# Reading a Nanobody's Interface with a PAS Domain Protein

Our starting design is a nanobody modelled with all three binding loops, its CDRs, against a PAS domain-containing protein from Chitinophaga. Every structure and outcome here is computed; nothing has been measured.

The target, possibly a single domain of that protein: MKKDSVTTPVTALPFNLFDQELSENGIGCHTMLEAFPAAAYICDMDGHVRIFNHLAIHLFGRMPATGTDKWCMSLKTFSPSGKLLQPEEFPVACTIQQQRPYAGKAIIIEKPDGSRRMLEVNTSLLYNHRHQPVAVMCVARPPLTSSDWLATSV

The starting binder: QVQLVESGGGLVQAGGSLRLSCAASERTLSTYRMGWFRQAPGKEREFVAAISRSGRDTDYADSVKGRFTISRDNNKNTISLQMNSLKPEDTAVYYCAATRNFGSLRREESYNHWGQGTQVTVSS

Structure prediction before any mutation:
């Protein structure tokens, strides 16, 4: 009797799914992201949110409109100092422009109810089988401290 | 640094069609927003068309809208400009251009990588 152990490496997504994810075959990529153990979403190279998991819906308090929401799942996004982010300042946008991952980037999001919380995000480029960048994955979490409970001066 | 090379230019009669191609030296063309510009003799370089990184969003100068189609094939690392219903006024050197930076794609100052150009001549 074989063990029923299903483990997907946290950092491994099939590159060939992103050749197809921007097509009609993105279903497999959504299934893998839904199993991912953190709030995560994937933007195309234009910044449109295409794929997201239920943890991300819960964390941001909303479901993005696929094809219209860009850079982030939040309605409004601010720097840690409280300044509204310009498009080029989003971590996803920085990753596309600079062609590199970012880790531990702090942002402040505004949820639909008007409340704000600080998140830390990591961004990564995702590649197709031809080693071309085709998407950016963003993993978001609350900070390890209680700063979102204490309210920032935003 | 990306190197861009245009091809497909030539001589065509008014009402005819040409397809321009722009090939890149790198397999990272998918990270660039791309545009086509043209310059007639004695005139300033002007915007023709632009395309987003994914290819889903396009923009055209009013003078070419409905006649020209910009497209990209990231598998072949190319962009193309299909030019239909050509007019003598379309005679110019056509340049492809690329940028990863933000800014209006209609402004040539937004682009930091340019091809050498390809001549299109439309006879009446």
């Amino acid at each position: 009797m074989k063990k029923d152990s299903v483990t997907t490496p946290v950092t491994a997504l099939p590159f060939n799914l992103f050749d197809q994810e921007l097509s009609e075959n993105g279903i497999g990529c959504h299934t893998m992201l839904e199993a991912f153990p953190a709030a995560a979403y994937i933007c195309d190279m234009d910044g449109h949110v295409r794929i997201f998991n239920h943890l991300a819906i819960h964390l941001f308090g909303r479901m993005p409109a696929t094809g219209t929401d860009k850079w982030c799942m939040s309605l409004k996004t601010f720097s840690p100092s409280g300044k509204l982010l310009q498009p080029e300042e989003f971590p996803v946008a920085c990753t596309i422009q600079q062609q590199r991952p970012y880790a531990g980037k702090a942002i402040i999001i505004e949820k639909p109810d008007g409340s704000r919380r600080m998140l830390e995000v990591n961004t990564s480029l995702l590649y197709n089988h031809r080693h071309q960048p085709v998407a950016v994955m963003c993993v978001a979490r609350p900070p390890l401290t209680s700063s979102d409970w204490l309210a920032t001066s935003v | 640094q990306v190197q861009l090379v245009e091809s497909g230019g030539g001589l065509v009669q008014a009402g005819g069609s040409l397809r321009l191609s722009c090939a890149a030296s790198e397999r990272t063309l998918s990270t660039y927003r791309m545009g086509w510009f043209r310059q007639a003799p004695g005139k300033e370089r002007e915007f023709v068309a632009a395309i987003s990184r994914s290819g889903r969003d396009t923009d055209y100068a009013d003078s070419v809208k409905g006649r020209f189609t910009i497209s990209r094939d990231n598998n072949k690392n190319t962009i193309s400009l299909q030019m239909n219903s050509l007019k003598p006024e379309d005679t110019a050197v056509y340049y492809c251009a690329a940028t990863r930076n933000f800014g209006s794609l209609r402004r040539e100052e937004s682009y930091n990588h340019w091809g050498q150009g390809t001549q299109v001549t439309v006879s009446s």

Numbering runs sequentially along each chain, without an antibody scheme. In CDR1, Thr31 rests against the target's Met45, Gln99 and Pro133. In CDR2, Ser52, Arg53 and Ser54 surround target Asp46. In CDR3, Arg100, Asn101 and Phe102 meet target Gln97. Each variant makes its swaps in the best binder so far, the incumbent, and is judged against it.

## CDR1 and the target's Pro133

Is glycine in place of Ser30 predicted to be better, worse or a tie?

Result: a tie, so the incumbent stays. Serine's hydrogen bond to the backbone of target Pro133 goes, and glycine only grazes target Met45. That bond apparently counts for little here.

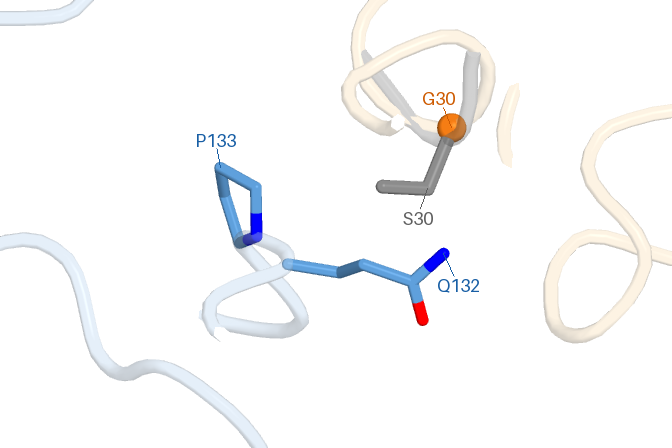
Glycine in place of Ser30 near target Gln132 and Pro133, with the old side chain gray, the new residue orange and the target's residues blue. Here and below, any dashes link polar atoms that lie close in one sampled model; the text follows the consensus of the predictions, so the two can differ.

What affinity change should we expect from tyrosine in place of Thr31?

Result: a predicted increase, and this variant becomes the incumbent. Tyrosine keeps threonine's partners and also reaches the target's Ile96 and Leu125, so its ring probably covers more nonpolar surface. Nearby, binder Thr28 and Ser30 gain hydrogen bonds to target Gln132, while binder Asn74 loses one. Ser30 now leans on target Pro133 instead of bonding to its backbone.

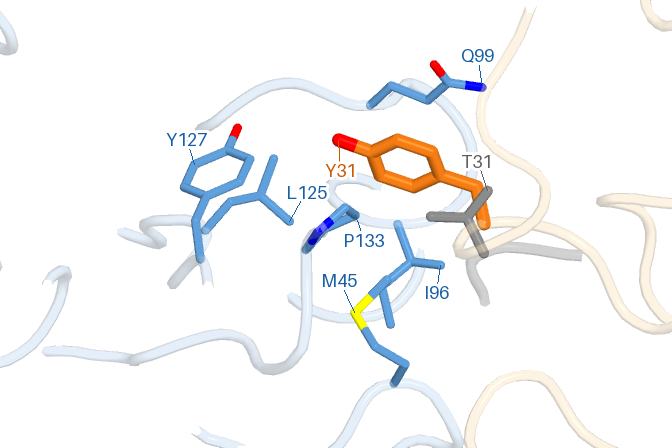
Tyrosine in place of Thr31, among target Met45, Ile96, Gln99, Leu125, Tyr127 and Pro133.

## CDR2 and the target's Asp46

How is binding affected by phenylalanine in place of Ser52?

Result: negatively, in the prediction. The ring lies against target Asp46 but cannot replace serine's hydrogen bond to it. Binder Arg53 gains a salt bridge to that aspartate and a hydrogen bond to the backbone of target Met45, evidently without making up the difference.

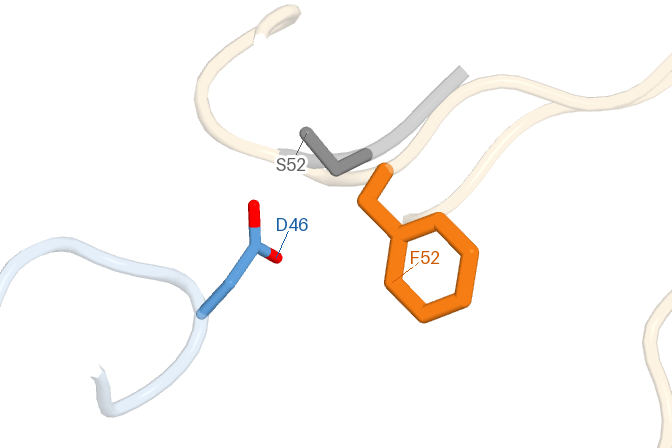
Phenylalanine in place of Ser52, beside target Asp46.

Does glutamate in place of Ser54 weaken binding?

Result: yes, it is predicted to. Serine bonds to target Asp46 through both backbone and side chain. Glutamate keeps the backbone bond and adds one to the backbone of target Met45, but loses the side-chain bond and brings negative charge near target Asp44. Repulsion is a likely cost. Binder Thr28 and Ser30 also lose their bonds to target Gln132.

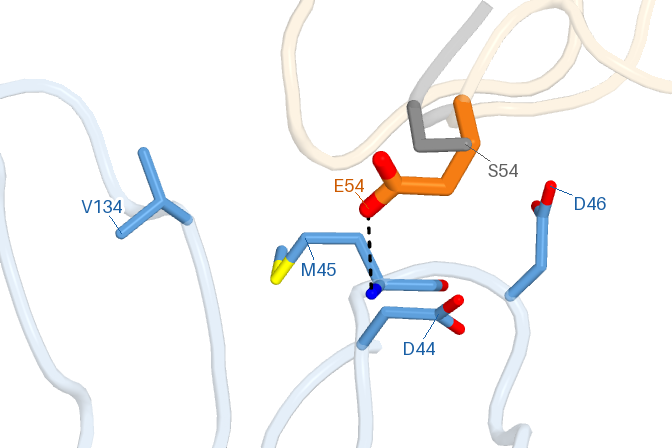
Glutamate in place of Ser54, with target Asp44, Met45 and Asp46.

Is binding better with tyrosine in place of Ser52, or not?

Result: not better; predicted binding is about unchanged, and serine stays. The contacts shift just as with phenylalanine, including the lost hydrogen bond to target Asp46, so they do not explain why the two rings fare differently.

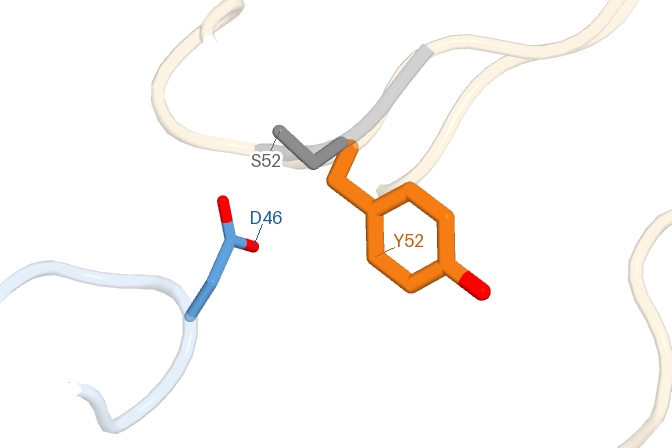
Tyrosine in place of Ser52, beside target Asp46.

How would you call aspartate in place of Ser54: better, worse or a tie?

Result: far worse, as computed. The binder can no longer be placed reliably, so there are no new contacts to read. Both acids have now lost here, which suggests that the target's Asp44 and Asp46 repel them.

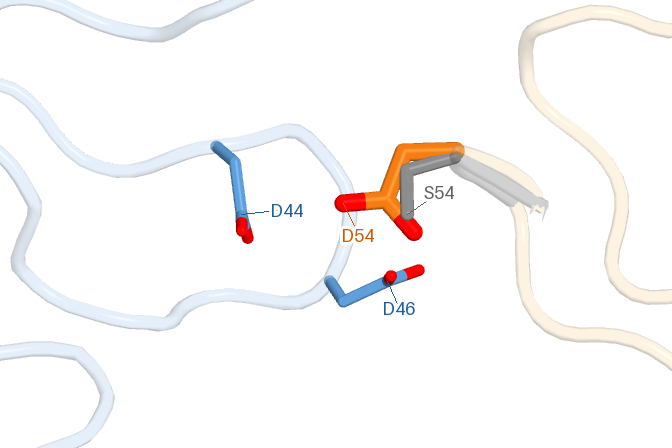
Aspartate in place of Ser54, laid onto the incumbent's pose near target Asp44 and Asp46.

## Around the target's Met45, Ile96 and Pro133

What happens to expected affinity with leucine in place of Ser30 and phenylalanine in place of Arg53?

Result: a large predicted decrease, with no trustworthy bound arrangement. In the incumbent, Ser30 bonds to target Gln132, while Arg53 lies along target Met45 and Ile96 and bonds through its backbone to target Asp46. Either swap, or both, could be responsible.

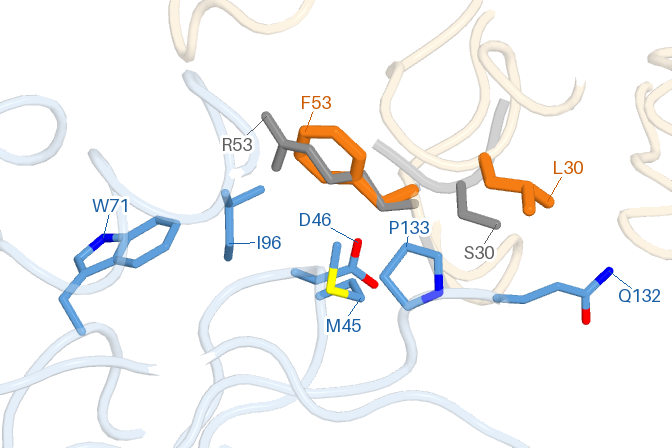
Leucine in place of Ser30 and phenylalanine in place of Arg53, with target Met45, Asp46, Ile96, Gln132 and Pro133.

How does tryptophan in place of Arg53 affect binding?

Result: very negatively, as modelled. Tryptophan keeps arginine's contacts, so those alone do not explain the drop. However, binder Tyr31 loses touch with target Met45, and binder Thr28 and Ser30 let go of target Gln132. The bulky ring may be displacing CDR1.

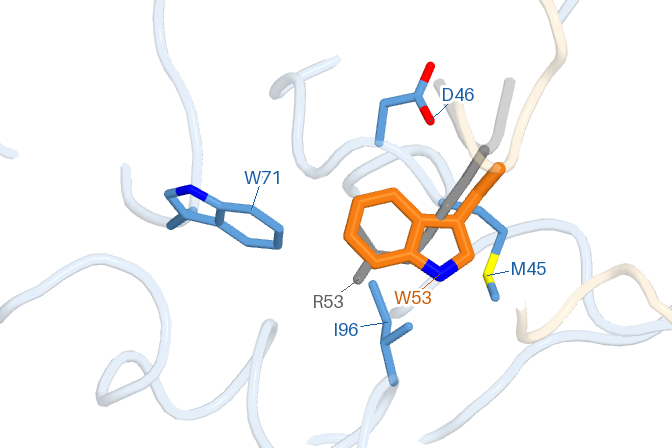
Tryptophan in place of Arg53, among target Met45, Asp46, Trp71 and Ile96.

Does aspartate in place of Ser30, together with histidine in place of Asn101, weaken binding?

Result: yes, the predicted loss is large. Aspartate still touches target Pro133 but lacks serine's bond to target Gln132, and binder Thr28 loses its bond there too. Histidine only brushes target Gln97, where asparagine makes a hydrogen bond. Two loops lose polar contacts at once, so we cannot divide the blame.

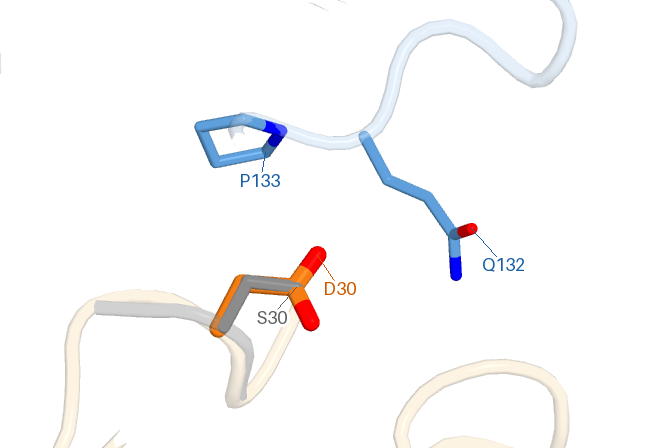
Aspartate in place of Ser30, near target Gln132 and Pro133.

## CDR3 and the edge of CDR2

Does histidine in place of Arg100 improve binding, or not?

Result: no, predicted binding stays about level, and the incumbent stands. Arginine's hydrogen bond to the backbone of target Gln97 gives way to a glancing contact, while binder Tyr32 gains a bond to target Gln99. The two changes may offset each other.

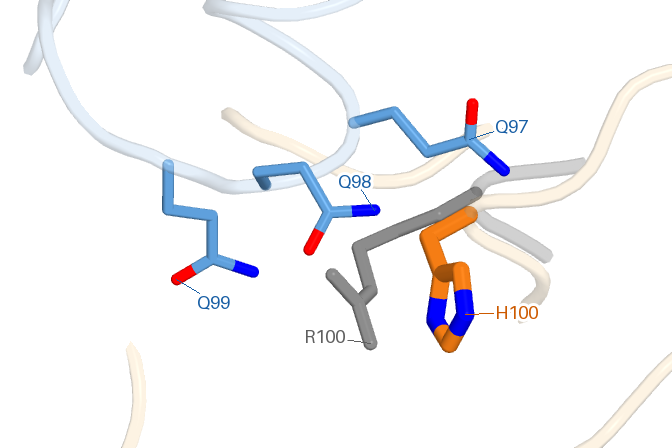
Histidine in place of Arg100, beside target Gln97, Gln98 and Gln99.

Better, worse or a tie: serine in place of Asp57, with asparagine in place of Arg100?

Result: better in the prediction, and both swaps join Tyr31 in the new incumbent. Serine makes no lasting target contact, but removes a negative charge near target Asp46. Asparagine keeps the bond to the backbone of target Gln97, and binder Tyr32 gains its bond to target Gln99. Less repulsion and an extra bond are both plausible causes, and neither swap is tested alone.

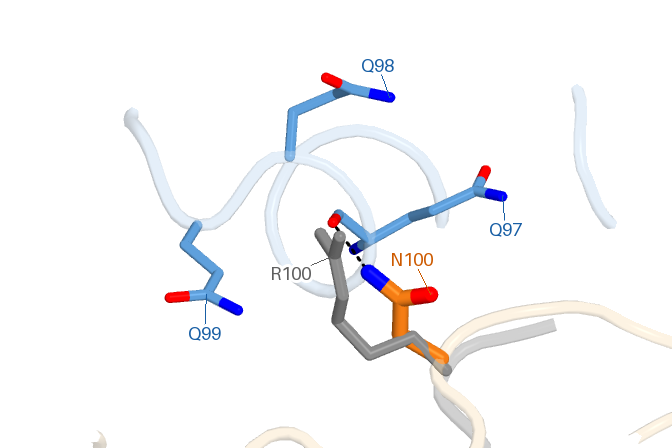
Asparagine in place of Arg100, beside target Gln97, Gln98 and Gln99.

## Across the three loops

What is the expected affinity change for aspartate in place of Tyr31?

Result: a steep predicted fall, with no dependable placement of the binder. A short, charged side chain probably cannot replace the ring's cover over the target's Met45, Ile96, Leu125 and Pro133.

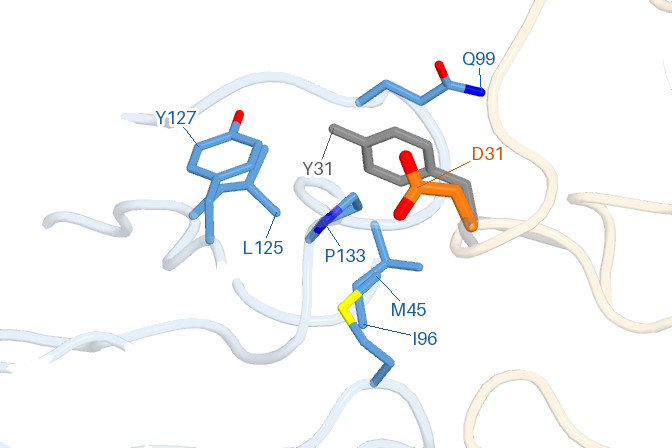
Aspartate in place of Tyr31, laid onto the incumbent's pose among target Met45, Ile96, Gln99, Leu125 and Pro133.

How does binding respond to glutamine in place of Asn100 and tyrosine in place of Asn101?

Result: very poorly, as computed, and the complex becomes uncertain. Both asparagines hydrogen-bond to target Gln97, and larger side chains may not fit that geometry. Both variants that replace Asn101 lose heavily, though each carries a second swap.

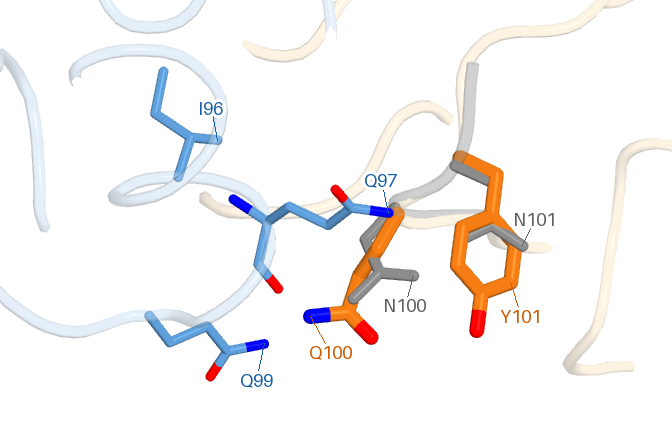
Glutamine in place of Asn100 and tyrosine in place of Asn101, laid onto the incumbent's pose near target Ile96, Gln97 and Gln99.

Is binding weakened by lysine in place of Arg27 and arginine in place of Thr28?

Result: no, modelled binding looks unaffected, and neither swap is kept. Arg27 hardly reaches target Gln99, whereas lysine bonds through its backbone to target Gln132. Arg28 trades threonine's bond to that glutamine for contact with target Tyr127 and Pro133 and a bond to the backbone of target His131. New contacts need not bring a net gain.

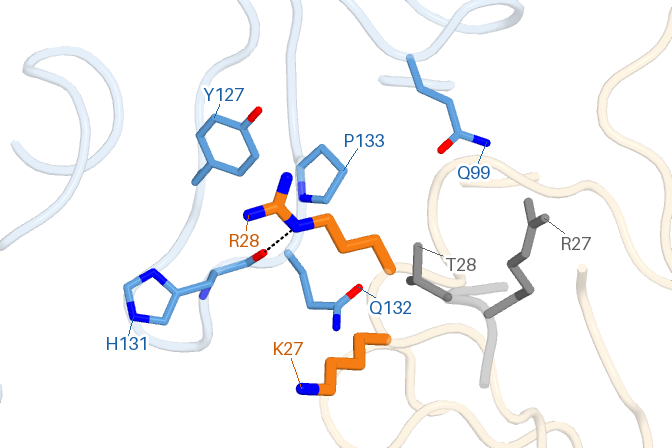
Lysine in place of Arg27 and arginine in place of Thr28, with target Gln99, Tyr127, His131, Gln132 and Pro133.

Is binding better with threonine in place of Arg53?

Result: no, it is predicted to be far worse, and no convincing pose emerges. Threonine is probably too short to span the target's Met45 and Ile96. Since tryptophan also loses, size alone seems insufficient; arginine's flexibility or positive charge may matter too.

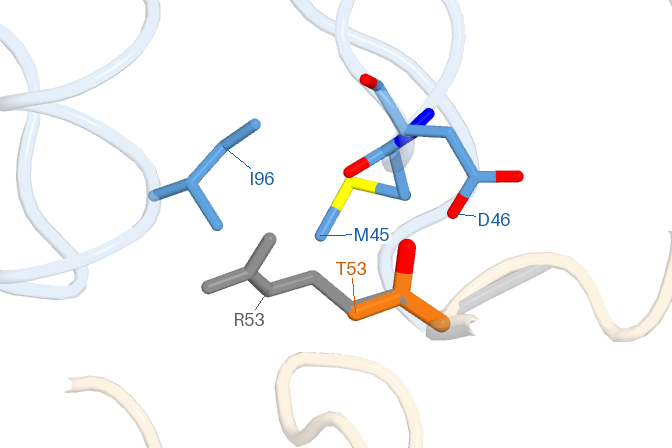
Threonine in place of Arg53, laid onto the incumbent's pose near target Met45, Asp46 and Ile96.

## The whole interface

The best design carries tyrosine in place of Thr31, serine in place of Asp57 and asparagine in place of Arg100. Its predicted binding is far better than the starting design's, and its interface is modelled with confidence.

Its sequence: QVQLVESGGGLVQAGGSLRLSCAASERTLSYYRMGWFRQAPGKEREFVAAISRSGRSTDYADSVKGRFTISRDNNKNTISLQMNSLKPEDTAVYYCAATNNFGSLRREESYNHWGQGTQVTVSS

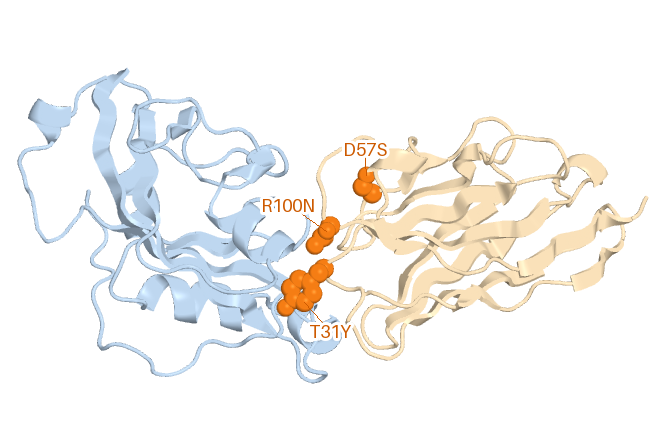
The final complex, with the target pale blue, the binder pale orange and the side chains that differ from the start as orange spheres.

So what does this target want? The predictions favor a large aromatic side chain, tyrosine, at binder position 31, covering the patch around target Met45, Ile96 and Leu125. Facing the target's acidic loop, they favor arginine at binder position 53 and small, neutral serine at 54. Position 52 accepts serine or tyrosine. They also favor uncharged Ser57 and Asn100 as a pair and, less certainly, keeping Asn101 to bond with target Gln97.

Binder Arg56 forms a salt bridge with target Asp44, and binder Phe102 nestles against target Trp71, Pro87, Glu88 and Ala93, though no variant tests either. Binder positions 27, 28 and 30 tolerate some change. The predictions argue against acids at 31 or 54, phenylalanine at 52, and trading Arg53 for a bulky ring or a short side chain.